# Fitting a minibinder to Mini-ribonuclease 3

How does a small protein grip a surface where charges, polar loops and nonpolar patches lie side by side? This site on Mini-ribonuclease 3, from Eubacteriales, mixes all three. A binder must replace the water around the polar groups with suitable partners while fitting closely against the rest.

Target sequence: MRKVQEVQMENTIENLLTLTAGKMNHKANTYSPLALAYIGDGVYEIFIRTYVMNKGNAPVNKLHKASRELVKASTQAKLYYAIEDILTEEEKAVLRRGRNAKSYSSPKNGDIGDYRHATGVEALIGYLYIDGQVERIKELIDLGLEKMSL

Starting binder, 94 residues: QVEFPNGMTPQQFINQLGEEVGGLPFEESEEAESDNFTDEEKKAAAEAIEDFVTVFGISYEEALEIYKEALKQTDDLRVRRLLRALIQILEKRL

Structure prediction before any mutation:
């Protein structure tokens, strides 16, 4: 019965958030920008891997290659610019604070601007995740990937 | 007593400023006796104030008191220069 599966899926989604995250001990705005980016990196990866798998049933080596292209700093920097104009003022503030944060390790071969903008995107995603705004994360990623013709 | 946002200790707040200053145009060392900030520094500091008050939902007066207290508690020259810029802008506004 489709009806039973819909209820089970909704409960499963809620339960996964409880099981994987647990309740965060602090509000989203308590954590430092780099701490927000830390958790946002993982959240972004889950959304990207889901997106990649939904494009087609591919061998795992192609899944890794596709997801690696979408999670790398240069792609996240493009995402930053793709979504910047549709953010609320609070979201823009979080994004900028993350961009301004200094990474503990300097990139040796990467564009430092790309890494800083990628950190901004990850900080925003981490903030929204801790705040419980999972649907907003999905919306921003989908819109950004669409604007980048991906 | 100055309360830092969300019950943060002064050191936790200063550590967050240390993260943020790394991407701003403030130099690592500072020895100027006057607070002569470049246009780039002023623009960055003004933006940081708006982001701070927006993210934490506090007033400019509350932000000024927090920045002044943080300045008393850090020896990091870049963080100190950022804090002096933030304070200067807020004092002119208030």
């Amino acid at each position: 019965m489709r009806k039973v599966q819909e209820v089970q899926m909704e409960n499963t989604i809620e339960n996964l958030l409880t099981l994987t995250a647990g309740k965060m001990n602090h509000k989203a705005n308590t954590y430092s920008p780099l701490a927000l980016a830390y958790i946002g990196d993982g959240v972004y990866e889950i959304f990207i891997r889901t997106y990649v798998m939904n494009k087609g049933n591919a061998p795992v080596n192609k899944l890794h290659k596709a997801s690696r292209e979408l999670v790398k700093a240069s792609t996240q920097a493009k995402l930053y610019y793709a979504i910047e104009d549709i953010l609320t003022e609070e979201e823009k503030a979080v994004l900028r604070r993350g961009r301004n944060a200094k990474s503990y390790s300097s990139p040796k071969n990467g564009d430092i601007g790309d890494y800083r903008h990628a950190t901004g995107v990850e900080a925003l995603i981490g903030y929204l995740y801790i705040d419980g705004q999972v649907e907003r994360i999905k919306e921003l990623i989908d819109l950004g990937l669409e604007k980048m013709s991906l | 007593q100055v309360e830092f946002p969300n019950g943060m200790t002064p050191q936790q707040f200063i550590n967050q400023l240390g993260e943020e200053v790394g991407g701003l145009p403030f130099e690592e060392s500072e020895e100027a006796e006057s607070d002569n900030f470049t246009d780039e520094e002023k623009k960055a500091a003004a933006e940081a104030i708006e982001d701070f008050v927006t993210v934490f939902g506090i007033s400019y007066e509350e932000a000024l008191e927090i920045y002044k207290e943080a300045l008393k508690q850090t020896d990091d020259l870049r963080v100190r220069r950022l804090l002096r810029a933030l304070i200067q802008i807020l004092e002119k506004r208030l």

All structures and outcomes here are model predictions, and none comes from an experiment. Each variant is built on and compared with the best design so far, called the template. Its mutations, always in the binder, are carried forward only if it does better.

## 1. What does F56→L do?

The binder's F56, in helix 3, rests against target N29. Leucine is also nonpolar but lacks the ring.

Prediction: The mutation is damaging. L56 still meets N29, but hydrogen bonds disappear from binder N6 to target T30 and from binder Q16 to target R97. The ring may help position the surrounding interface.

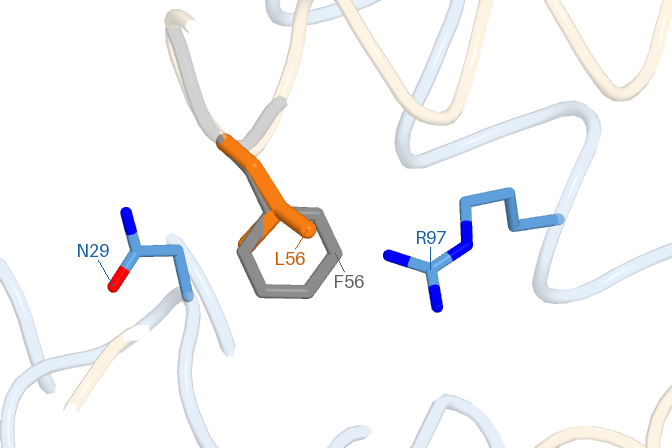
F56→L beside target N29 and R97, with the old side chain gray, the new one orange and target residues blue. These views use one predicted model apiece and draw its polar contacts as dashes; the discussion ignores those that don't recur across predictions.

## 2. How do E47→S and V55→L fare together?

Binder E47 forms salt bridges with target R96 and R99. V55 touches target N29 and A93, and its backbone hydrogen-bonds to N29.

Prediction: The pair is tolerated, with no clear change, so the template stays. S47 loses both bridges and only grazes R96. L55 keeps the backbone bond and now leans on target R97 and Y127. Either the bridges matter little or the new packing offsets their loss.

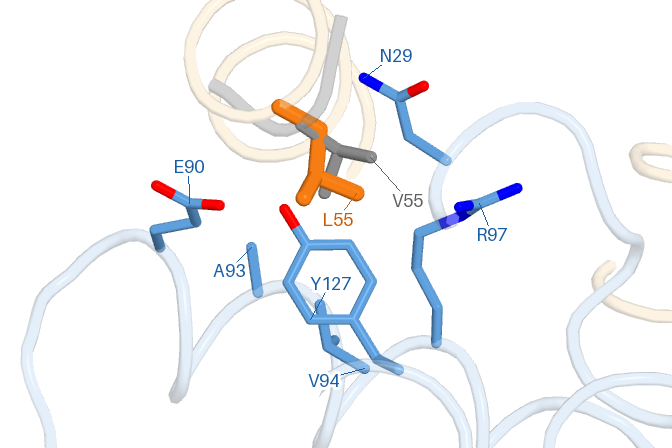
V55→L among target N29, A93, R97 and Y127.

## 3. What happens with G23→D?

G23, in binder helix 1, uses its backbone to hydrogen-bond with the backbone of target N100 and with target R116.

Prediction: Aspartate is severely damaging, and the binder no longer settles into a reliable position. Such a close backbone approach probably leaves little room for a side chain.

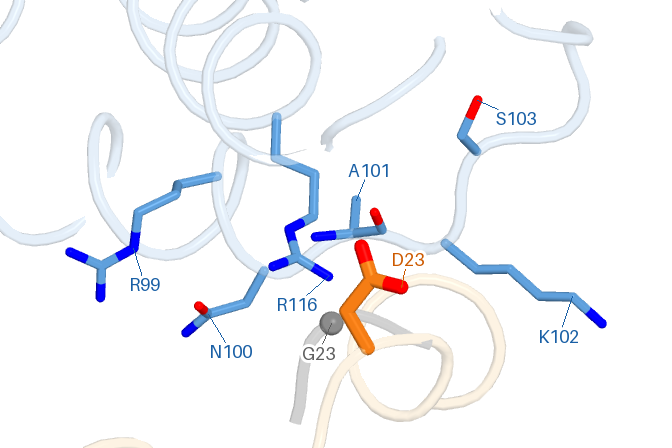
G23→D near target N100, K102 and R116.

## 4. What about G23→S with D51→E?

Serine adds a small side chain where G23 meets target N100 and R116. Glutamate lengthens binder D51, which lies against target A93, R96 and R97 and forms a salt bridge with R96.

Prediction: This variant is also very damaging, leaving the binding geometry uncertain. Crowding at position 23 would fit the previous result, though the longer acid could contribute.

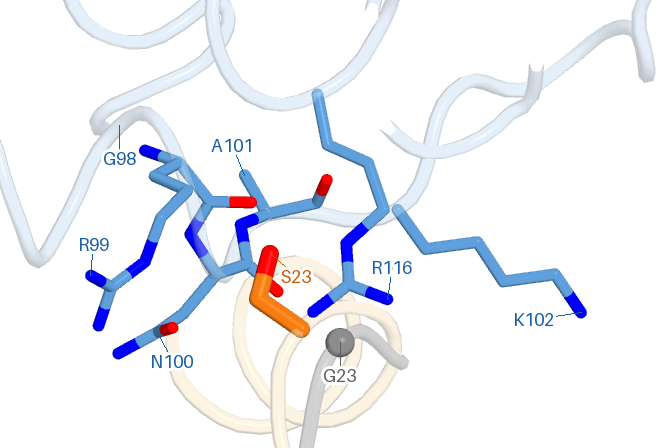
G23→S overlaid on the template's pose, near target N100 and R116.

## 5. How do E19→D, L24→V and E47→M combine?

Binder E19 hydrogen-bonds to target S32 and the backbone of L34, touches L34, and pairs backbones with K102. Binder L24 contacts target N100, while E47 bridges to R96 and R99.

Prediction: Together they are heavily damaging, and no dependable complex emerges. The variant shortens two side chains and removes a charge, so the cause cannot be singled out here.

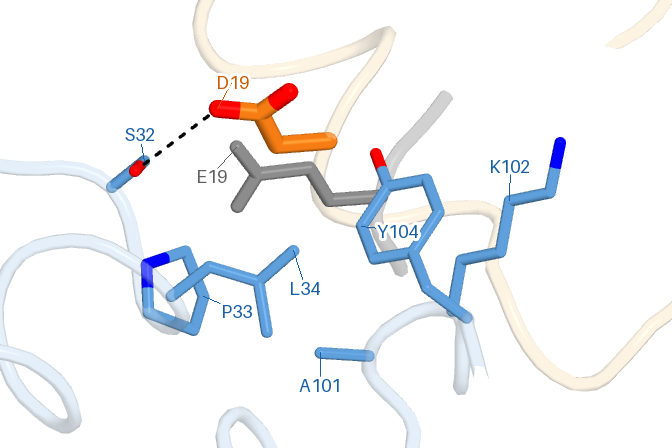
E19→D beside target S32, L34 and K102.

## 6. What follows from Q16→L, E20→Q and F56→L?

Binder Q16 touches target S32 and hydrogen-bonds to R97 and the T30 backbone. E20 contacts target P33 and forms a salt bridge with R97, while F56 sits against N29.

Prediction: The trio proves strongly damaging, with no well-defined docking. Leucine cannot supply Q16's side-chain hydrogen bonds, and glutamine lacks E20's charge. Those losses plausibly add to the cost already seen for F56→L.

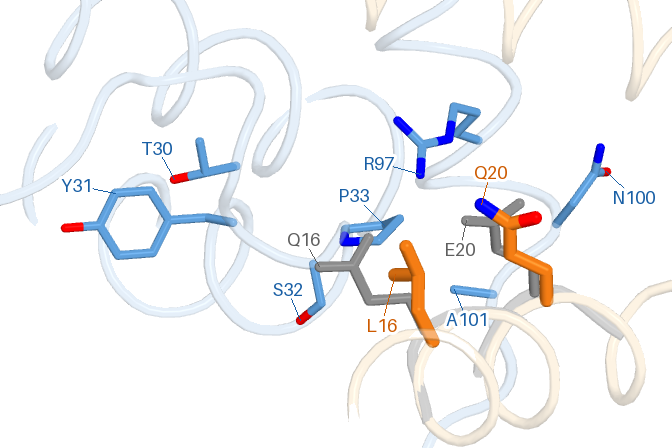
E20→Q and Q16→L near target T30, S32, P33 and R97.

## 7. What do N6→Q and E19→R bring?

N6, in a binder loop, hydrogen-bonds to target N29 and T30. E19 bonds with target S32, L34 and K102.

Prediction: The damage is large, and the binder's placement becomes unreliable. Arginine offers hydrogen-bond donors where glutamate offered acceptors, a likely mismatch for the backbone NH of L34. The longer glutamine may also misplace its amide.

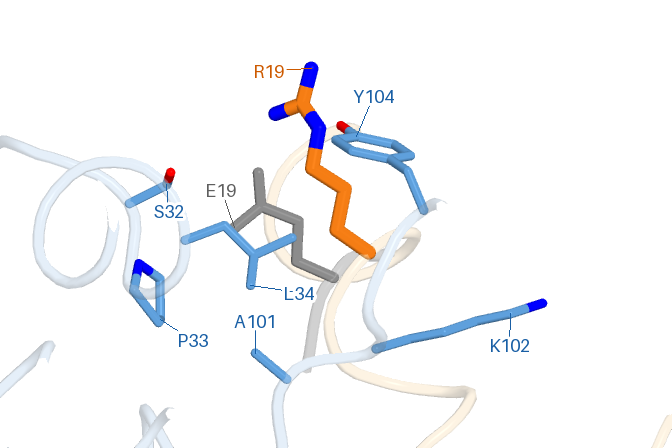
E19→R overlaid on the template's pose, near target S32, L34 and K102.

## 8. What does E19→D do alone?

This mutation keeps the charge but removes one carbon from the binder side chain that reaches target S32 and L34.

Prediction: It is severely damaging by itself, again leaving no trustworthy pose. Aspartate probably cannot reach those partners while the backbone stays paired with target K102. This mutation could account for variant 5's result.

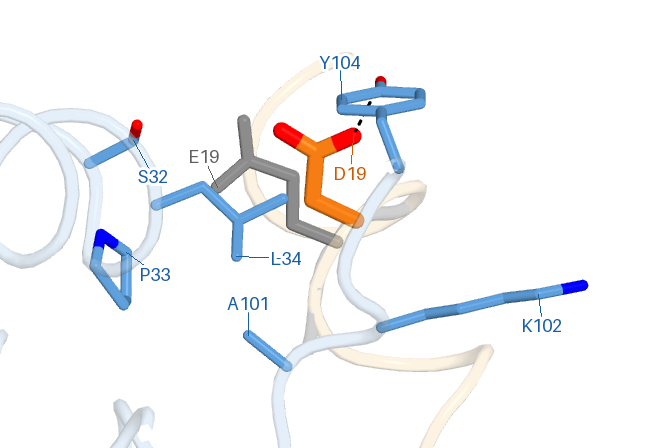
E19→D with target S32, P33, L34 and K102.

## 9. And E20→D?

The same shortening now applies to binder E20, which touches target P33 and pairs with R97.

Prediction: Here it is advantageous, and this variant becomes the template. D20 keeps both contacts. Binder E19 gains a hydrogen bond to target Y104, and V55 now touches R97. Meanwhile, binder N6 trades its bonds to target N29 and T30 for one to the T30 backbone, and Q16 loses its bond there. A subtle repositioning may be responsible, but these exchanges offer no clear explanation.

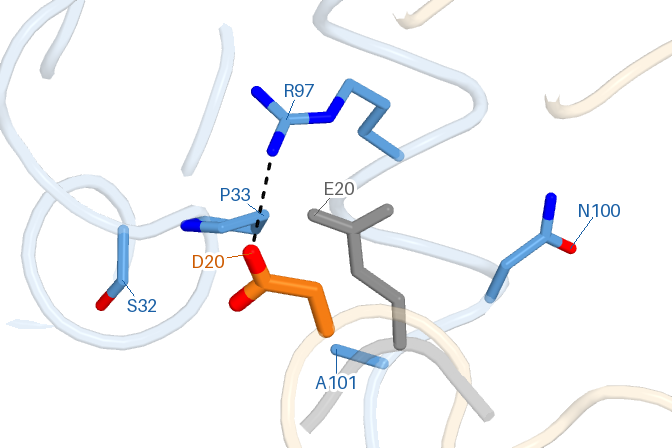
E20→D beside target P33 and R97.

## 10. What is the effect of V55→F?

Binder V55 now contacts target N29, A93 and R97, with its backbone bonded to N29. Phenylalanine adds considerable bulk.

Prediction: In this template the mutation is highly damaging, and a convincing pose is lost. Leucine was accommodated in variant 2, but a rigid ring may not fit among the present neighbors.

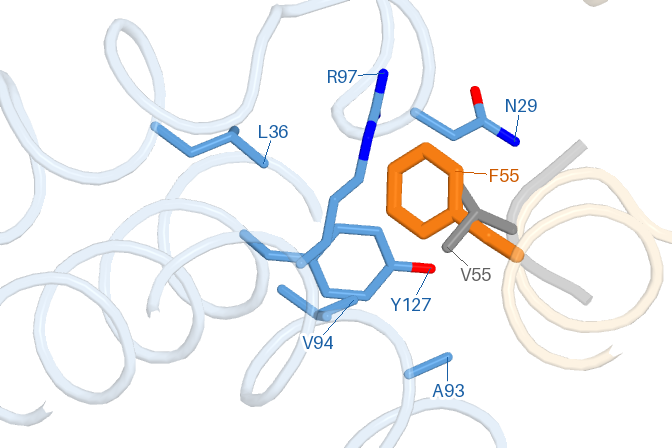
V55→F among target N29, L36, V94, R97 and Y127.

## 11. How do D20→E and F52→N fare?

Binder D20, which contacts target P33 and R97, returns to glutamate. F52, in helix 3, has no consistent target contact.

Prediction: The pair is advantageous and gives a new template. E20 lies along R97 and keeps the salt bridge, while N52 just brushes R97. Binder N6 regains its bonds to target N29 and T30, and E19 loses its bond to Y104.

This sequence differs from the start only by F52→N, so that mutation explains the gain over the start. With so little direct contact, its effect is probably indirect.

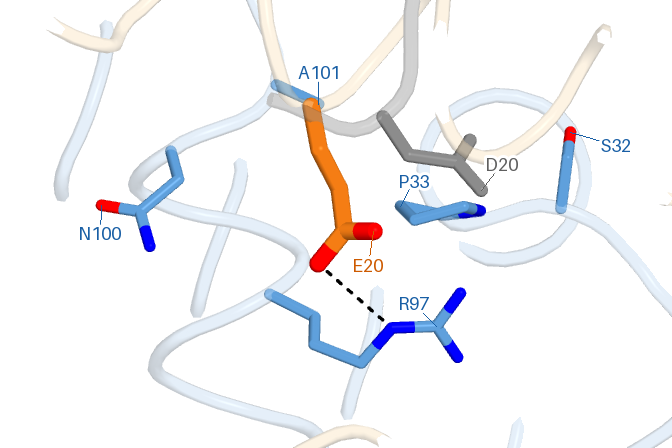
D20→E near target P33 and R97.

## 12. What comes of E20→D, G23→D and L24→K?

In the template, binder E20 pairs with target R97, G23 bonds to the N100 backbone, and L24 rests on N100.

Prediction: The combination is very damaging. D20 keeps its bridge and D23 forms one with target K102, but the backbone bond to N100 vanishes and K24 finds no lasting partner. Binder E19 loses its bond to target L34, and binder R78 comes near the like charge of K102. The new salt bridge apparently cannot repay these disruptions.

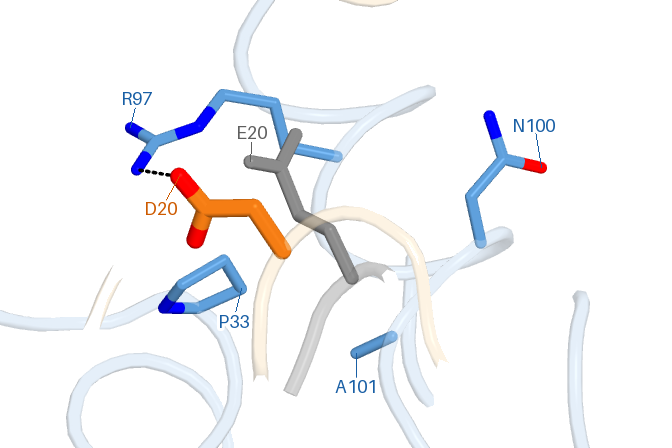
E20→D with target P33, R97 and N100.

## 13. What about E20→D with T54→K?

Binder E20, the partner of target R97, is shortened again. T54, which sits against target E90 and A93, gains length and a positive charge.

Prediction: A strongly damaging result follows. D20 still bridges to R97, but binder D51, V55 and F56 stop packing against that arginine. K54 pairs with target E89 while approaching positive R96. Repulsion and looser packing may both contribute, and neither mutation is tested alone in this template.

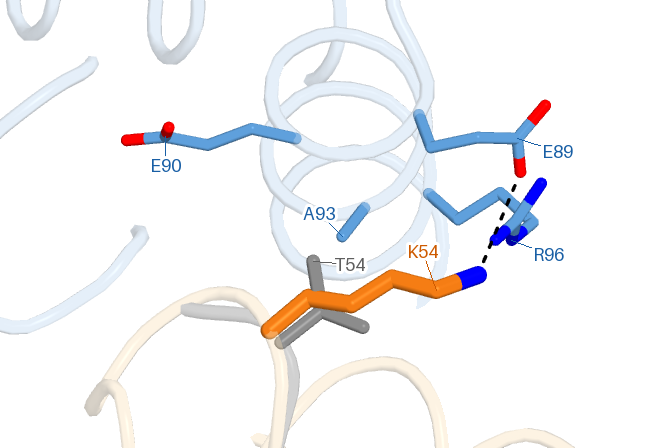
T54→K among target E89, E90, A93 and R96.

## 14. How do E19→R and L24→A behave?

Arginine replaces the binder glutamate bonded to target S32 and L34. Alanine trims binder L24, which covers target N100.

Prediction: These mutations are severely damaging, and the complex has no reliable arrangement. Every variant replacing E19 has fared this way, suggesting that both its length and its acceptor oxygens matter. The cost of L24→A remains unresolved.

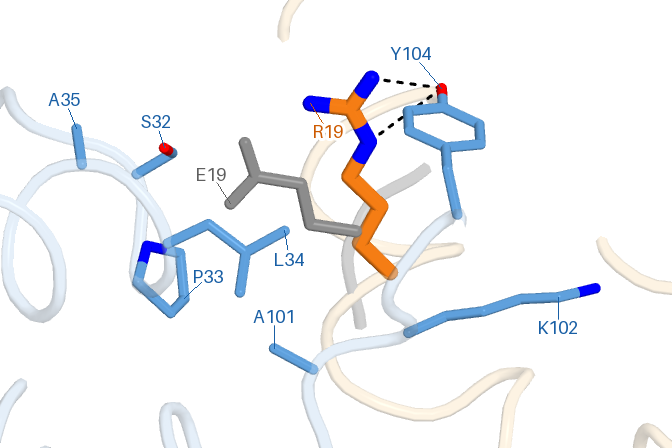
E19→R beside target S32, L34 and K102.

## 15. What do T54→I, V55→F and G57→K do together?

Binder T54 contacts target E90 and A93, and V55 touches N29, A93 and R97. G57, in the following loop, makes no persistent target contact.

Prediction: The set is advantageous and is carried forward. I54 retains threonine's contacts. F55 keeps the backbone bond to N29 and nestles against target N29, L36, V94, R97 and Y127. K57 forms a salt bridge with target E90, and binder G23 regains its bond to R116.

Broader packing and the added charge pair are plausible reasons, but no one mutation can take the credit. V55→F was damaging in variant 10, so its fit seems to depend on context: positions 20, 52, 54 and 57 all differ here.

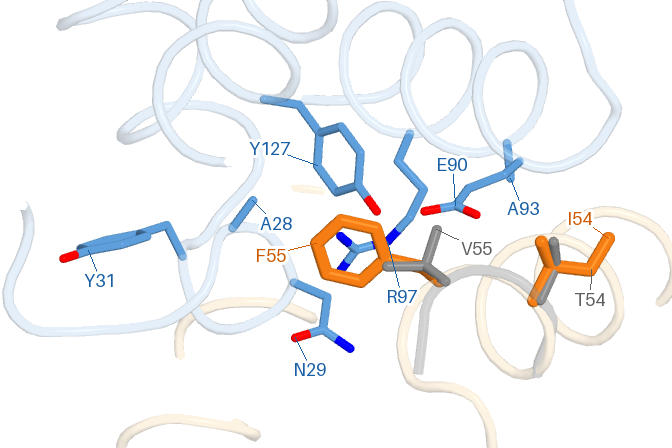
V55→F and T54→I near target N29, E90, A93, R97 and Y127.

## What this target wants from a binder

The best design is variant 15, which carries F52→N, T54→I, V55→F and G57→K. It is predicted to be far better than the start, with a confidently modelled interface.

Final binder: QVEFPNGMTPQQFINQLGEEVGGLPFEESEEAESDNFTDEEKKAAAEAIEDNVIFFKISYEEALEIYKEALKQTDDLRVRRLLRALIQILEKRL

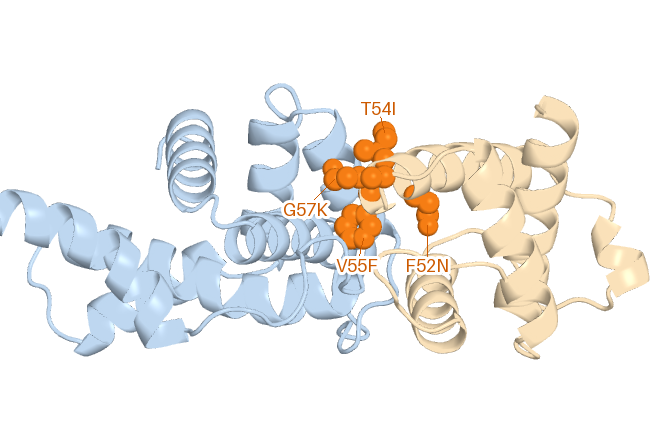
The final complex, with the target pale blue, the binder pale orange and side chains that differ from the start as orange spheres.

In binder helix 1, the predictions favor glutamate at 19 for target S32 and L34, glycine at 23 for a close approach to N100, and an acid at 20 facing R97. Binder N6 and Q16 supply amides for hydrogen bonds around target N29, T30 and R97, while L24 covers N100. These three were changed only alongside other residues, so their individual importance is less certain.

Around helix 3, the predictions favor asparagine over phenylalanine at 52 and a ring at 56, with D51 retained opposite target R96. I54, F55 and K57 are favored as a set, combining nonpolar packing with a charge matched to target E90.

They argue against shortening E19 or reversing its charge, adding a side chain at 23, and installing F55 without regard to its neighbors. A new salt bridge is no guarantee of improvement: the variants with D23 and K54 each gain one, yet lose existing contacts and are predicted to be much worse.